Engineer: The target is an HPt domain-containing protein from Oscillospiraceae: MDSDALLAALPQTGVAVSEALNRFMGNQELYLSFLLRLPQAMELPAIRQALQQQQADVFYTKIHNLKGLSGNLSLLPIAQLSQQLLEEYREHGLNHPQRLESILQQIDAAAAPLIQLLKQYGAVFPQGGPL

The starting design is an antibody Fv: VH: DVQLQESGPSLVKPSQTLSLTCSVTGDSITTGKWSWIRKFPGNRLEYMGYVLGPTFTRYNPSLKSRISITRDTSKNQYYLDLNSVTTEDTATYYCANLLKDYWGQGTLVTVSA VL: DIVLTQSPATLSVTPGNSVSLSCRASQSIYKFLHWYQQKSHESPRLLIKAASIRESGIPSRFSGSGSGTDFTLSINSVETEDFGMYFCQQVYDEPWTFGGGTKLEIK

Here is the predicted structure of the unmutated complex.
Amino acid sequence: MDSDALLAALPQTGVAVSEALNRFMGNQELYLSFLLRLPQAMELPAIRQALQQQQADVFYTKIHNLKGLSGNLSLLPIAQLSQQLLEEYREHGLNHPQRLESILQQIDAAAAPLIQLLKQYGAVFPQGGPL
Amino acid sequence: DVQLQESGPSLVKPSQTLSLTCSVTGDSITTGKWSWIRKFPGNRLEYMGYVLGPTFTRYNPSLKSRISITRDTSKNQYYLDLNSVTTEDTATYYCANLLKDYWGQGTLVTVSA
Amino acid sequence: DIVLTQSPATLSVTPGNSVSLSCRASQSIYKFLHWYQQKSHESPRLLIKAASIRESGIPSRFSGSGSGTDFTLSINSVETEDFGMYFCQQVYDEPWTFGGGTKLEIK
Repeated sequence: MDSDALLAALPQTGVAVSEALNRFMGNQELYLSFLLRLPQAMELPAIRQALQQQQADVFYTKIHNLKGLSGNLSLLPIAQLSQQLLEEYREHGLNHPQRLESILQQIDAAAAPLIQLLKQYGAVFPQGGPL
Repeated sequence: DVQLQESGPSLVKPSQTLSLTCSVTGDSITTGKWSWIRKFPGNRLEYMGYVLGPTFTRYNPSLKSRISITRDTSKNQYYLDLNSVTTEDTATYYCANLLKDYWGQGTLVTVSA
Repeated sequence: DIVLTQSPATLSVTPGNSVSLSCRASQSIYKFLHWYQQKSHESPRLLIKAASIRESGIPSRFSGSGSGTDFTLSINSVETEDFGMYFCQQVYDEPWTFGGGTKLEIK
């Protein structure tokens, strides 16, 4: 997939490209370089592991980082859900784990179109690595 | 194959709520961005808004608080509600997923007394 | 809102000839522009994405060019099946907007 095609498809995954490009000073290549790292940078498996093991400080640190990452890359649905995750944690800690997991499942669903799009970009441009 | 089908009334009176259903077969609405778009007489297209995931929605500011887009994943359907309609809301309404170029066939809704 | 101005509003052409359709944006949208075709009684169909990238299954006689504010859809050797409406759409900034359309009709 051409990088122009990837960029033009991002709005359909809930990415606010105008906000992102303004923040990156119009540098599309730099913005894409951060997006290519997104699946690893989100650390969703580690967030779930911290929840399952009731590691409150680890859980908080990681969801706070997820909110920052999604905000900096203008991933609007993920940023909104991450904020909800933070609000639930701040009010109830890990005492409502089914509610926290429900929000994490919504993050999976919101991220899926973007992750699939990024895989197609990697498959078209043979960058290697598991997709 | 994926199909989108709009359904709902073809005639609505002014001040009422226009309610449309998009039934999706061949793909799941659980993920992705599911939109409503309308075409006015004279061929002007307007992007109305979308739902992405269970709670993320964005609407064209021109529609203000009149619009609501919701979904029911158990039926694989999503919905348009447009309240307080006027004759200016007469249009052909399409449901769509633009990333995948999925479009319904369109349904003409006439708003008249 | 980003305004897209399409010209001409109507373009009459004899099949076999080539045409160019214009779309001009009120501000730079980089290459965040798509072209759609809509024939009578049909839903729109994506032709060109990202200003210049032909969608799968679209005949090679369709091509797109431009970036920033000025964009062109070209149809080389128009065929009778090509008559209908053509719309550009920007996806740079919400709300996403469409151009007013160009009607391509037989001369």

How does it sit?

Analyst: All structures and outcomes here are computed, not measured, and numbering is sequential along each chain. The site is mostly helical. Light F32 rests against target L7, A8, V17 and L21, and light K31 forms a salt bridge with target D4. Heavy L52 and F56 meet around target P77.

Engineer: Would light A50Q be a gain or a loss for binding?

Analyst: A large predicted loss. Light A50 sits against target D4, and with glutamine the antibody has no reliable placement. There may be too little room for a longer side chain.

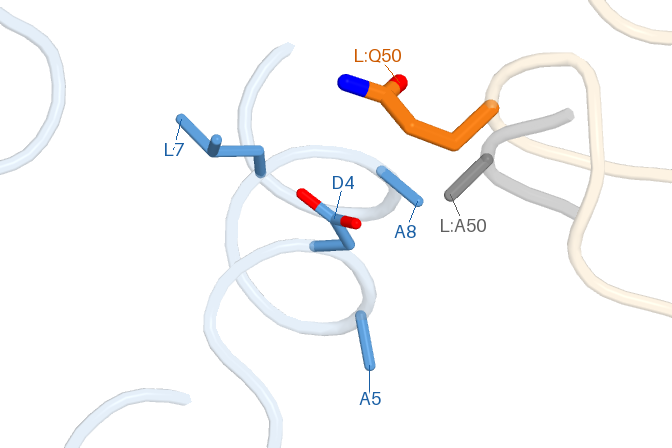
Light A50Q near target D4, A5, L7 and A8, with the old side chain gray, the new one orange and target residues blue. Here and below, any dashes link polar atoms that lie close in one sampled model; the description keeps to bonds found in a majority of the models.

Engineer: After heavy P54H and L99N, how well does it bind?

Analyst: It is predicted to bind less well. Heavy position 54 still touches target Q106, and heavy 99 still touches target Q12, so the contacts don't explain the decline.

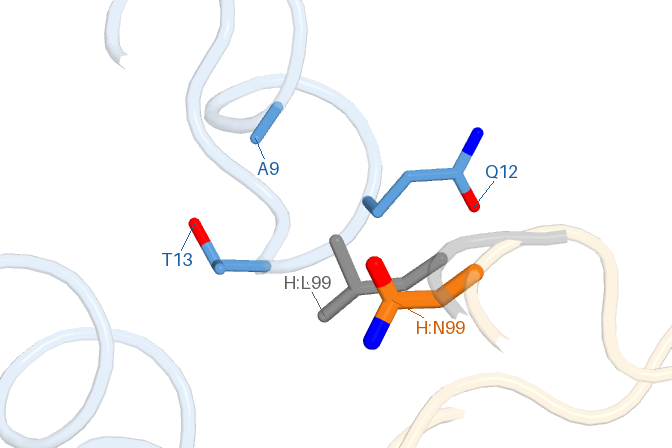
Heavy L99N near target A9, Q12 and T13.

Engineer: Is the antibody improved by light Y30F and V91T?

Analyst: It appears not; predicted binding worsens sharply. Light Y30 lies against target L21 and light V91 against target P11, but the candidate's pose is uncertain. A hydroxyl may suit the nonpolar proline ring poorly, though either mutation could be responsible.

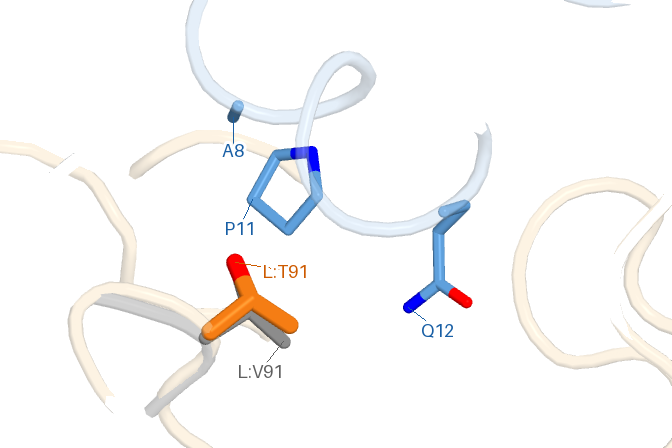
Light V91T, overlaid on the baseline pose, near target A8, P11 and Q12.

Engineer: Is heavy L52Y an upgrade over the baseline?

Analyst: Yes, a predicted upgrade. The leucine touches target P77. Tyrosine keeps that contact, reaches target T13, G14 and A110, and hydrogen-bonds to the backbones of T13 and A110. Its ring probably fills space while carrying a hydroxyl to those backbone groups. This becomes the baseline.

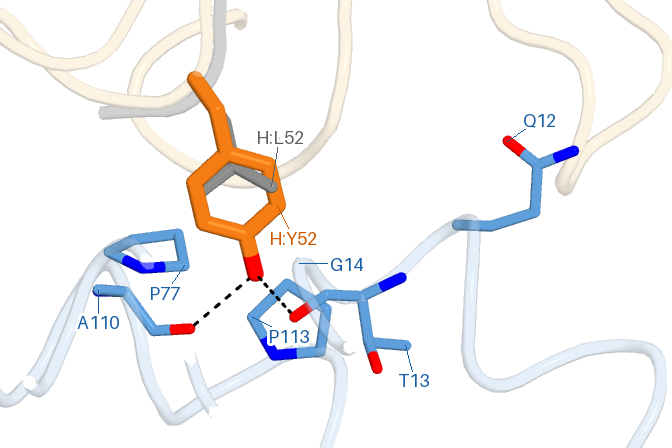
Heavy L52Y among target T13, G14, P77 and A110.

Engineer: How does heavy G32N affect recognition of the target?

Analyst: Recognition is expected to suffer. Glycine only grazes target P113, whereas asparagine settles against it, so lost contact isn't the explanation. Perhaps the loop needs glycine's small size or backbone freedom.

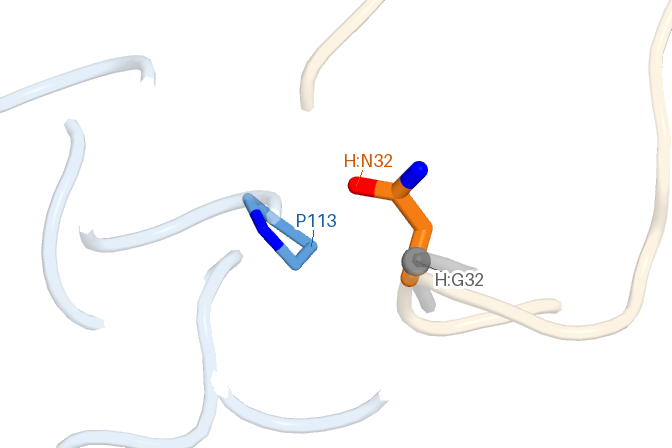
Heavy G32N beside target P113.

Engineer: Label heavy T31H with light Y92R as gain, loss or neutral.

Analyst: Loss, and a large one in the prediction. In the baseline, heavy T31 contacts target A109 and P113, while light Y92 leans on target S18, their backbones hydrogen-bonded. The candidate has no trustworthy pose, so I can't separate histidine's bulk from arginine's charge.

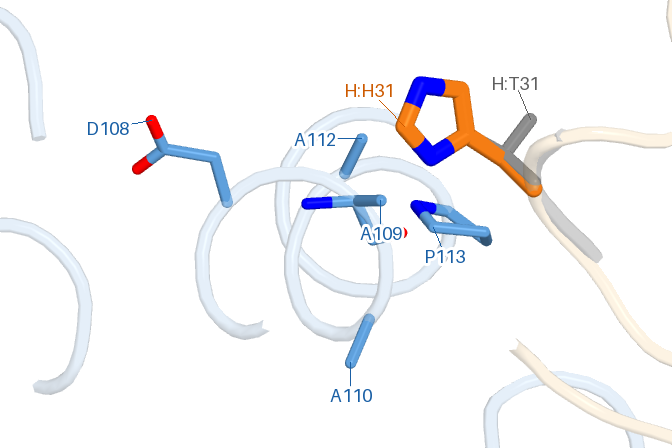
Heavy T31H, overlaid on the baseline pose, near target A109, A112 and P113.

Engineer: Would heavy F56T with light D93Q be a gain or a loss?

Analyst: A large computed loss. Heavy F56 covers target L76, P77 and Q80, and light D93 hydrogen-bonds to target S18. The new contacts can't be assigned with confidence. Threonine may be too small and polar for that largely hydrophobic patch, but this pair doesn't isolate it.

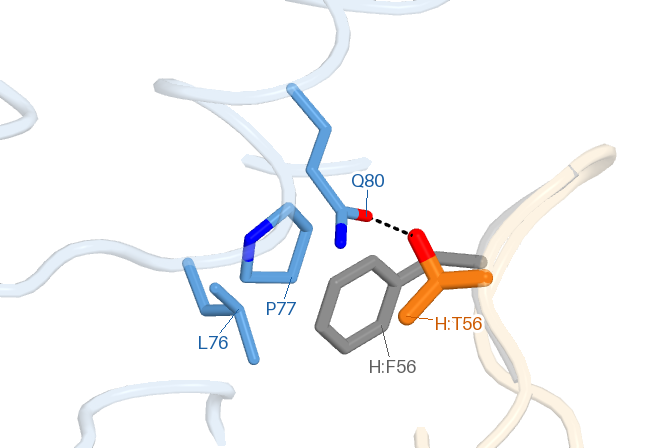
Heavy F56T beside target L76, P77 and Q80.

Engineer: How well does it bind after heavy Y52K and light F32Y?

Analyst: Far less well, by prediction, and without a dependable pose. Lysine removes the ring and hydroxyl that heavy Y52 presents to target T13 and A110. Light F32 sits among target L7, A8, P11, V17 and L21, nonpolar neighbours that may disfavor an added hydroxyl. Either change could hurt.

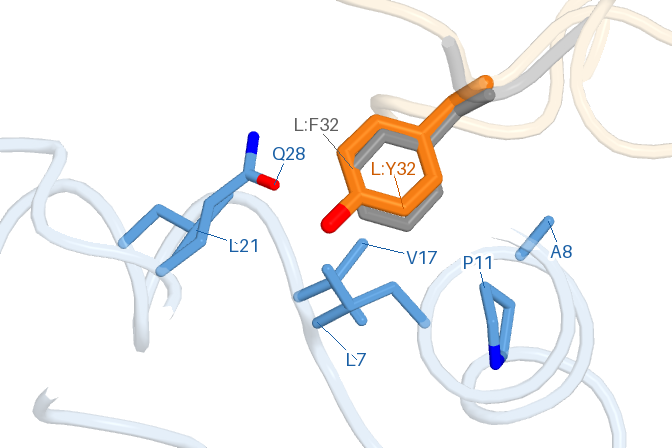
Light F32Y, overlaid on the baseline pose, among target L7, A8, P11, V17 and L21.

Engineer: Do heavy T55N and light D93Q improve the antibody?

Analyst: It appears so; modelled binding improves, and both join the baseline. Heavy T55 hydrogen-bonds to target Q80, whereas asparagine makes no lasting target contact. Light Q93 still touches target S18 but loses the aspartate's hydrogen bond. These contacts don't account for the gain. Since light D93Q is tolerated here, heavy F56T looks the likelier cause of their earlier joint loss.

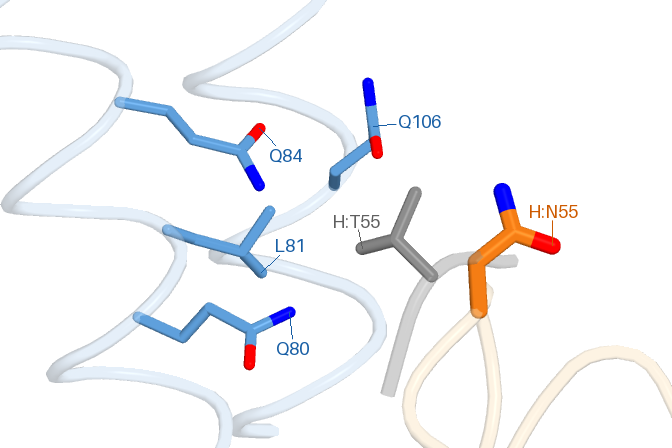
Heavy T55N near target Q80, L81, Q84 and Q106.

Engineer: Are light Y30R and F32V an upgrade over that baseline?

Analyst: Yes, a computed upgrade, and both carry forward. Light R30 keeps the contact with target L21 and adds a hydrogen bond to target Q28, as suits a long side chain with a charged tip. Light V32 holds target L7 and A8 but gives up P11, V17 and L21. Light Y92 also picks up a backbone hydrogen bond to target S18. The new bonds may outweigh the reduced packing, though neither mutation is tested alone.

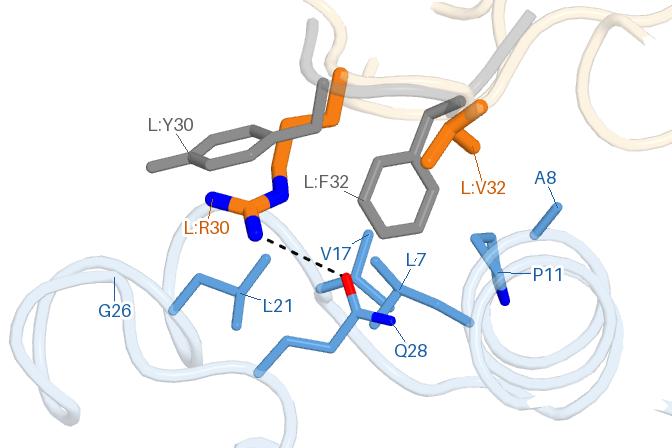
Light Y30R and F32V near target L7, A8, L21 and Q28.

Engineer: What do heavy Y52F and light Y92K do to recognition?

Analyst: Predicted recognition suffers badly, and no clear pose emerges. Phenylalanine lacks the hydroxyl that links heavy Y52 to the target backbone at T13 and A110. Lysine replaces light Y92, which lies along target V17 and S18. Losing either tyrosine could explain it.

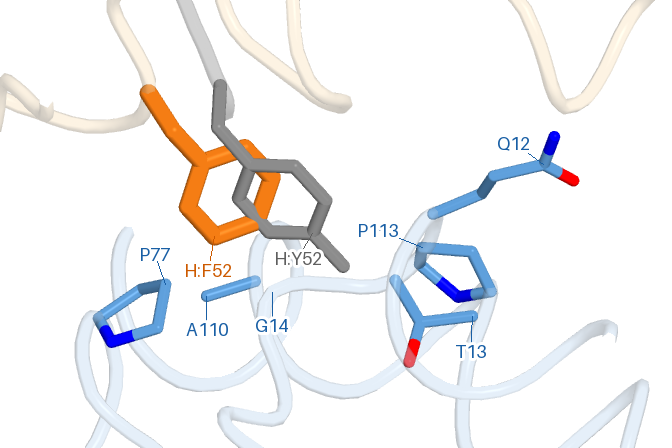
Heavy Y52F among target T13, P77 and A110.

Engineer: Is light I53T with Y92E a gain, a loss or neutral?

Analyst: A steep predicted loss. Light I53 touches target A5 and light Y92 touches target V17 and S18, but where their replacements sit is unclear. Both mutations reduce nonpolar surface. Every charged replacement for light Y92 so far accompanies a large loss, although always alongside another mutation.

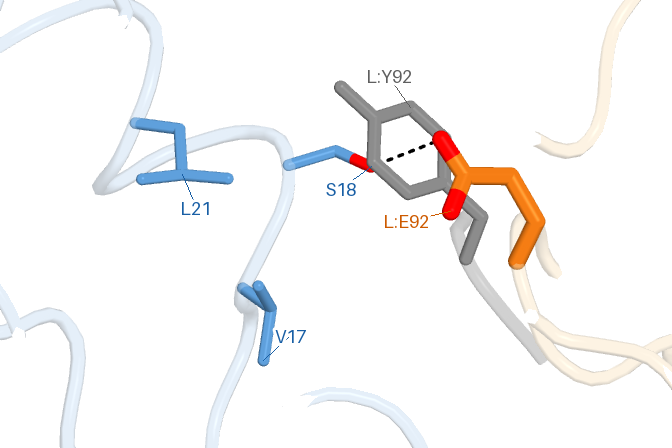
Light Y92E near target V17, S18 and L21.

Engineer: Would heavy F56A and R58K be a gain or a loss?

Analyst: A large loss is expected. Heavy F56 spans target L76, P77 and Q80, while alanine merely brushes Q80. Heavy R58 has only a glancing contact with target L76, and lysine keeps none consistently. A backbone-to-backbone hydrogen bond appears between light Y92 and target S18, apparently without compensating. As with heavy F56T, the missing ring is the likelier cause.

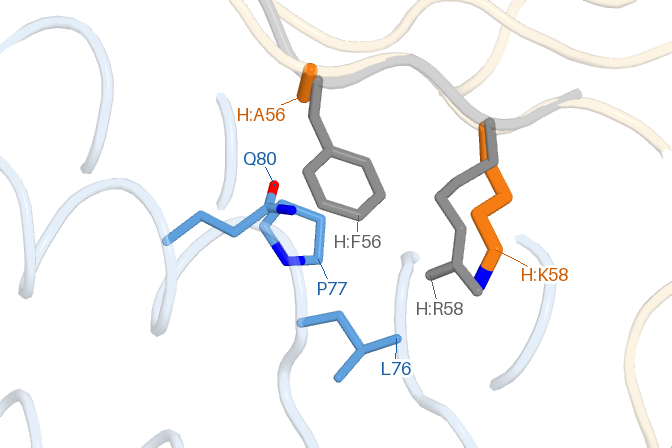
Heavy F56A and R58K near target L76, P77 and Q80.

Engineer: After heavy G32R and L99W, how well does it bind?

Analyst: Much less well, according to the prediction. Heavy R32 skims target P113, as glycine does, and also Q116. Heavy W99 extends the leucine's contact with target Q12 to T13 and L117. However, heavy T31 loses target P113 and light H34 loses target A8, suggesting that the added bulk pushes other parts of the interface apart.

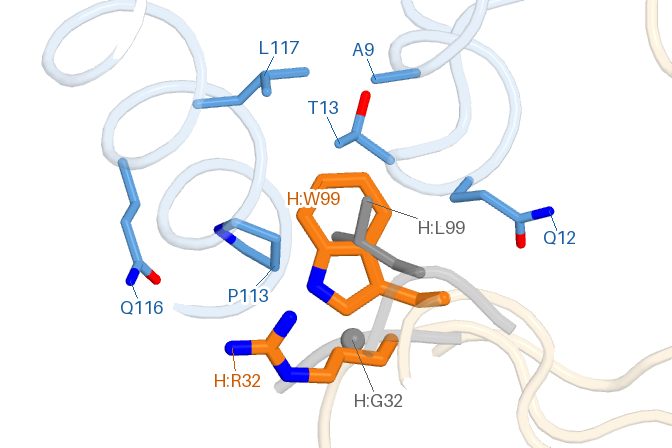
Heavy G32R and L99W near target Q12, T13, P113, Q116 and L117.

Engineer: Is the antibody improved by heavy K33N?

Analyst: It appears so; predicted binding improves, and the mutation is kept. Lysine hydrogen-bonds to the backbone of target P11 and rests on Q12, while asparagine hardly reaches Q12. In exchange, heavy P54 gains contact with target A110 and heavy L99 with target A9. The shorter side chain may let neighbouring loops settle closer.

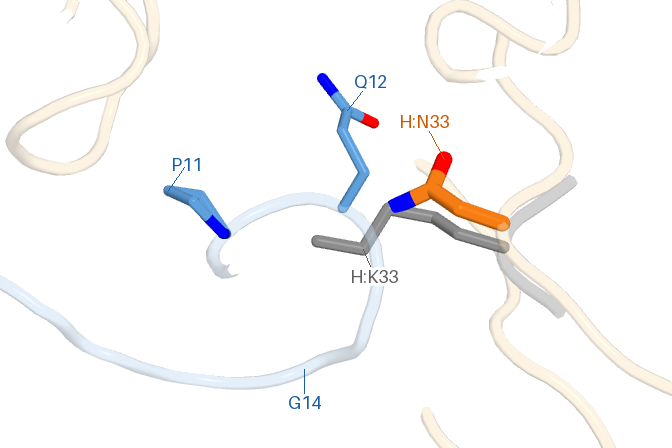
Heavy K33N near target P11, Q12 and G14.

Engineer: Which design comes out best overall?

Analyst: That candidate: VH: DVQLQESGPSLVKPSQTLSLTCSVTGDSITTGNWSWIRKFPGNRLEYMGYVYGPNFTRYNPSLKSRISITRDTSKNQYYLDLNSVTTEDTATYYCANLLKDYWGQGTLVTVSA VL: DIVLTQSPATLSVTPGNSVSLSCRASQSIRKVLHWYQQKSHESPRLLIKAASIRESGIPSRFSGSGSGTDFTLSINSVETEDFGMYFCQQVYQEPWTFGGGTKLEIK

It carries heavy K33N, L52Y and T55N with light Y30R, F32V and D93Q. It is predicted to bind far better than the start, with a confidently modelled interface.

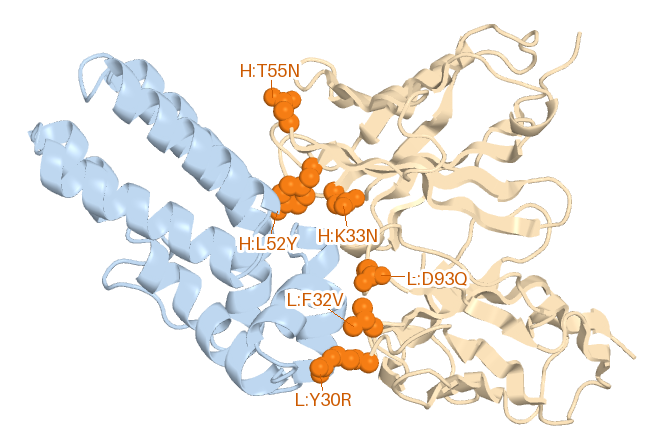
The final complex, with the target pale blue, the antibody pale orange and side chains that differ from the start as orange spheres.

Engineer: What does this target want from a binder?

Analyst: The predictions favor aromatic rings around target P77: tyrosine at heavy 52, bonding to the backbones of target T13 and A110, and phenylalanine at heavy 56, covering target L76 and Q80. Heavy T31, P54 and L99 add packing, while glycine is preferred at heavy 32 and asparagine over lysine at heavy 33.

On the light chain, they favor arginine at 30, reaching target Q28 and the G26 backbone, paired with valine at 32 against target L7 and A8. Light K31 supplies a positive charge for target D4, light I53 covers target A5, light V91 and W96 meet target P11, and light Y92 lies along target V17 and S18.

They argue against larger side chains at light 50 and heavy 32. Less certainly, because those mutations come in pairs, they also disfavor shrinking heavy 56, removing the hydroxyl at heavy 52 or placing a charge at light 92.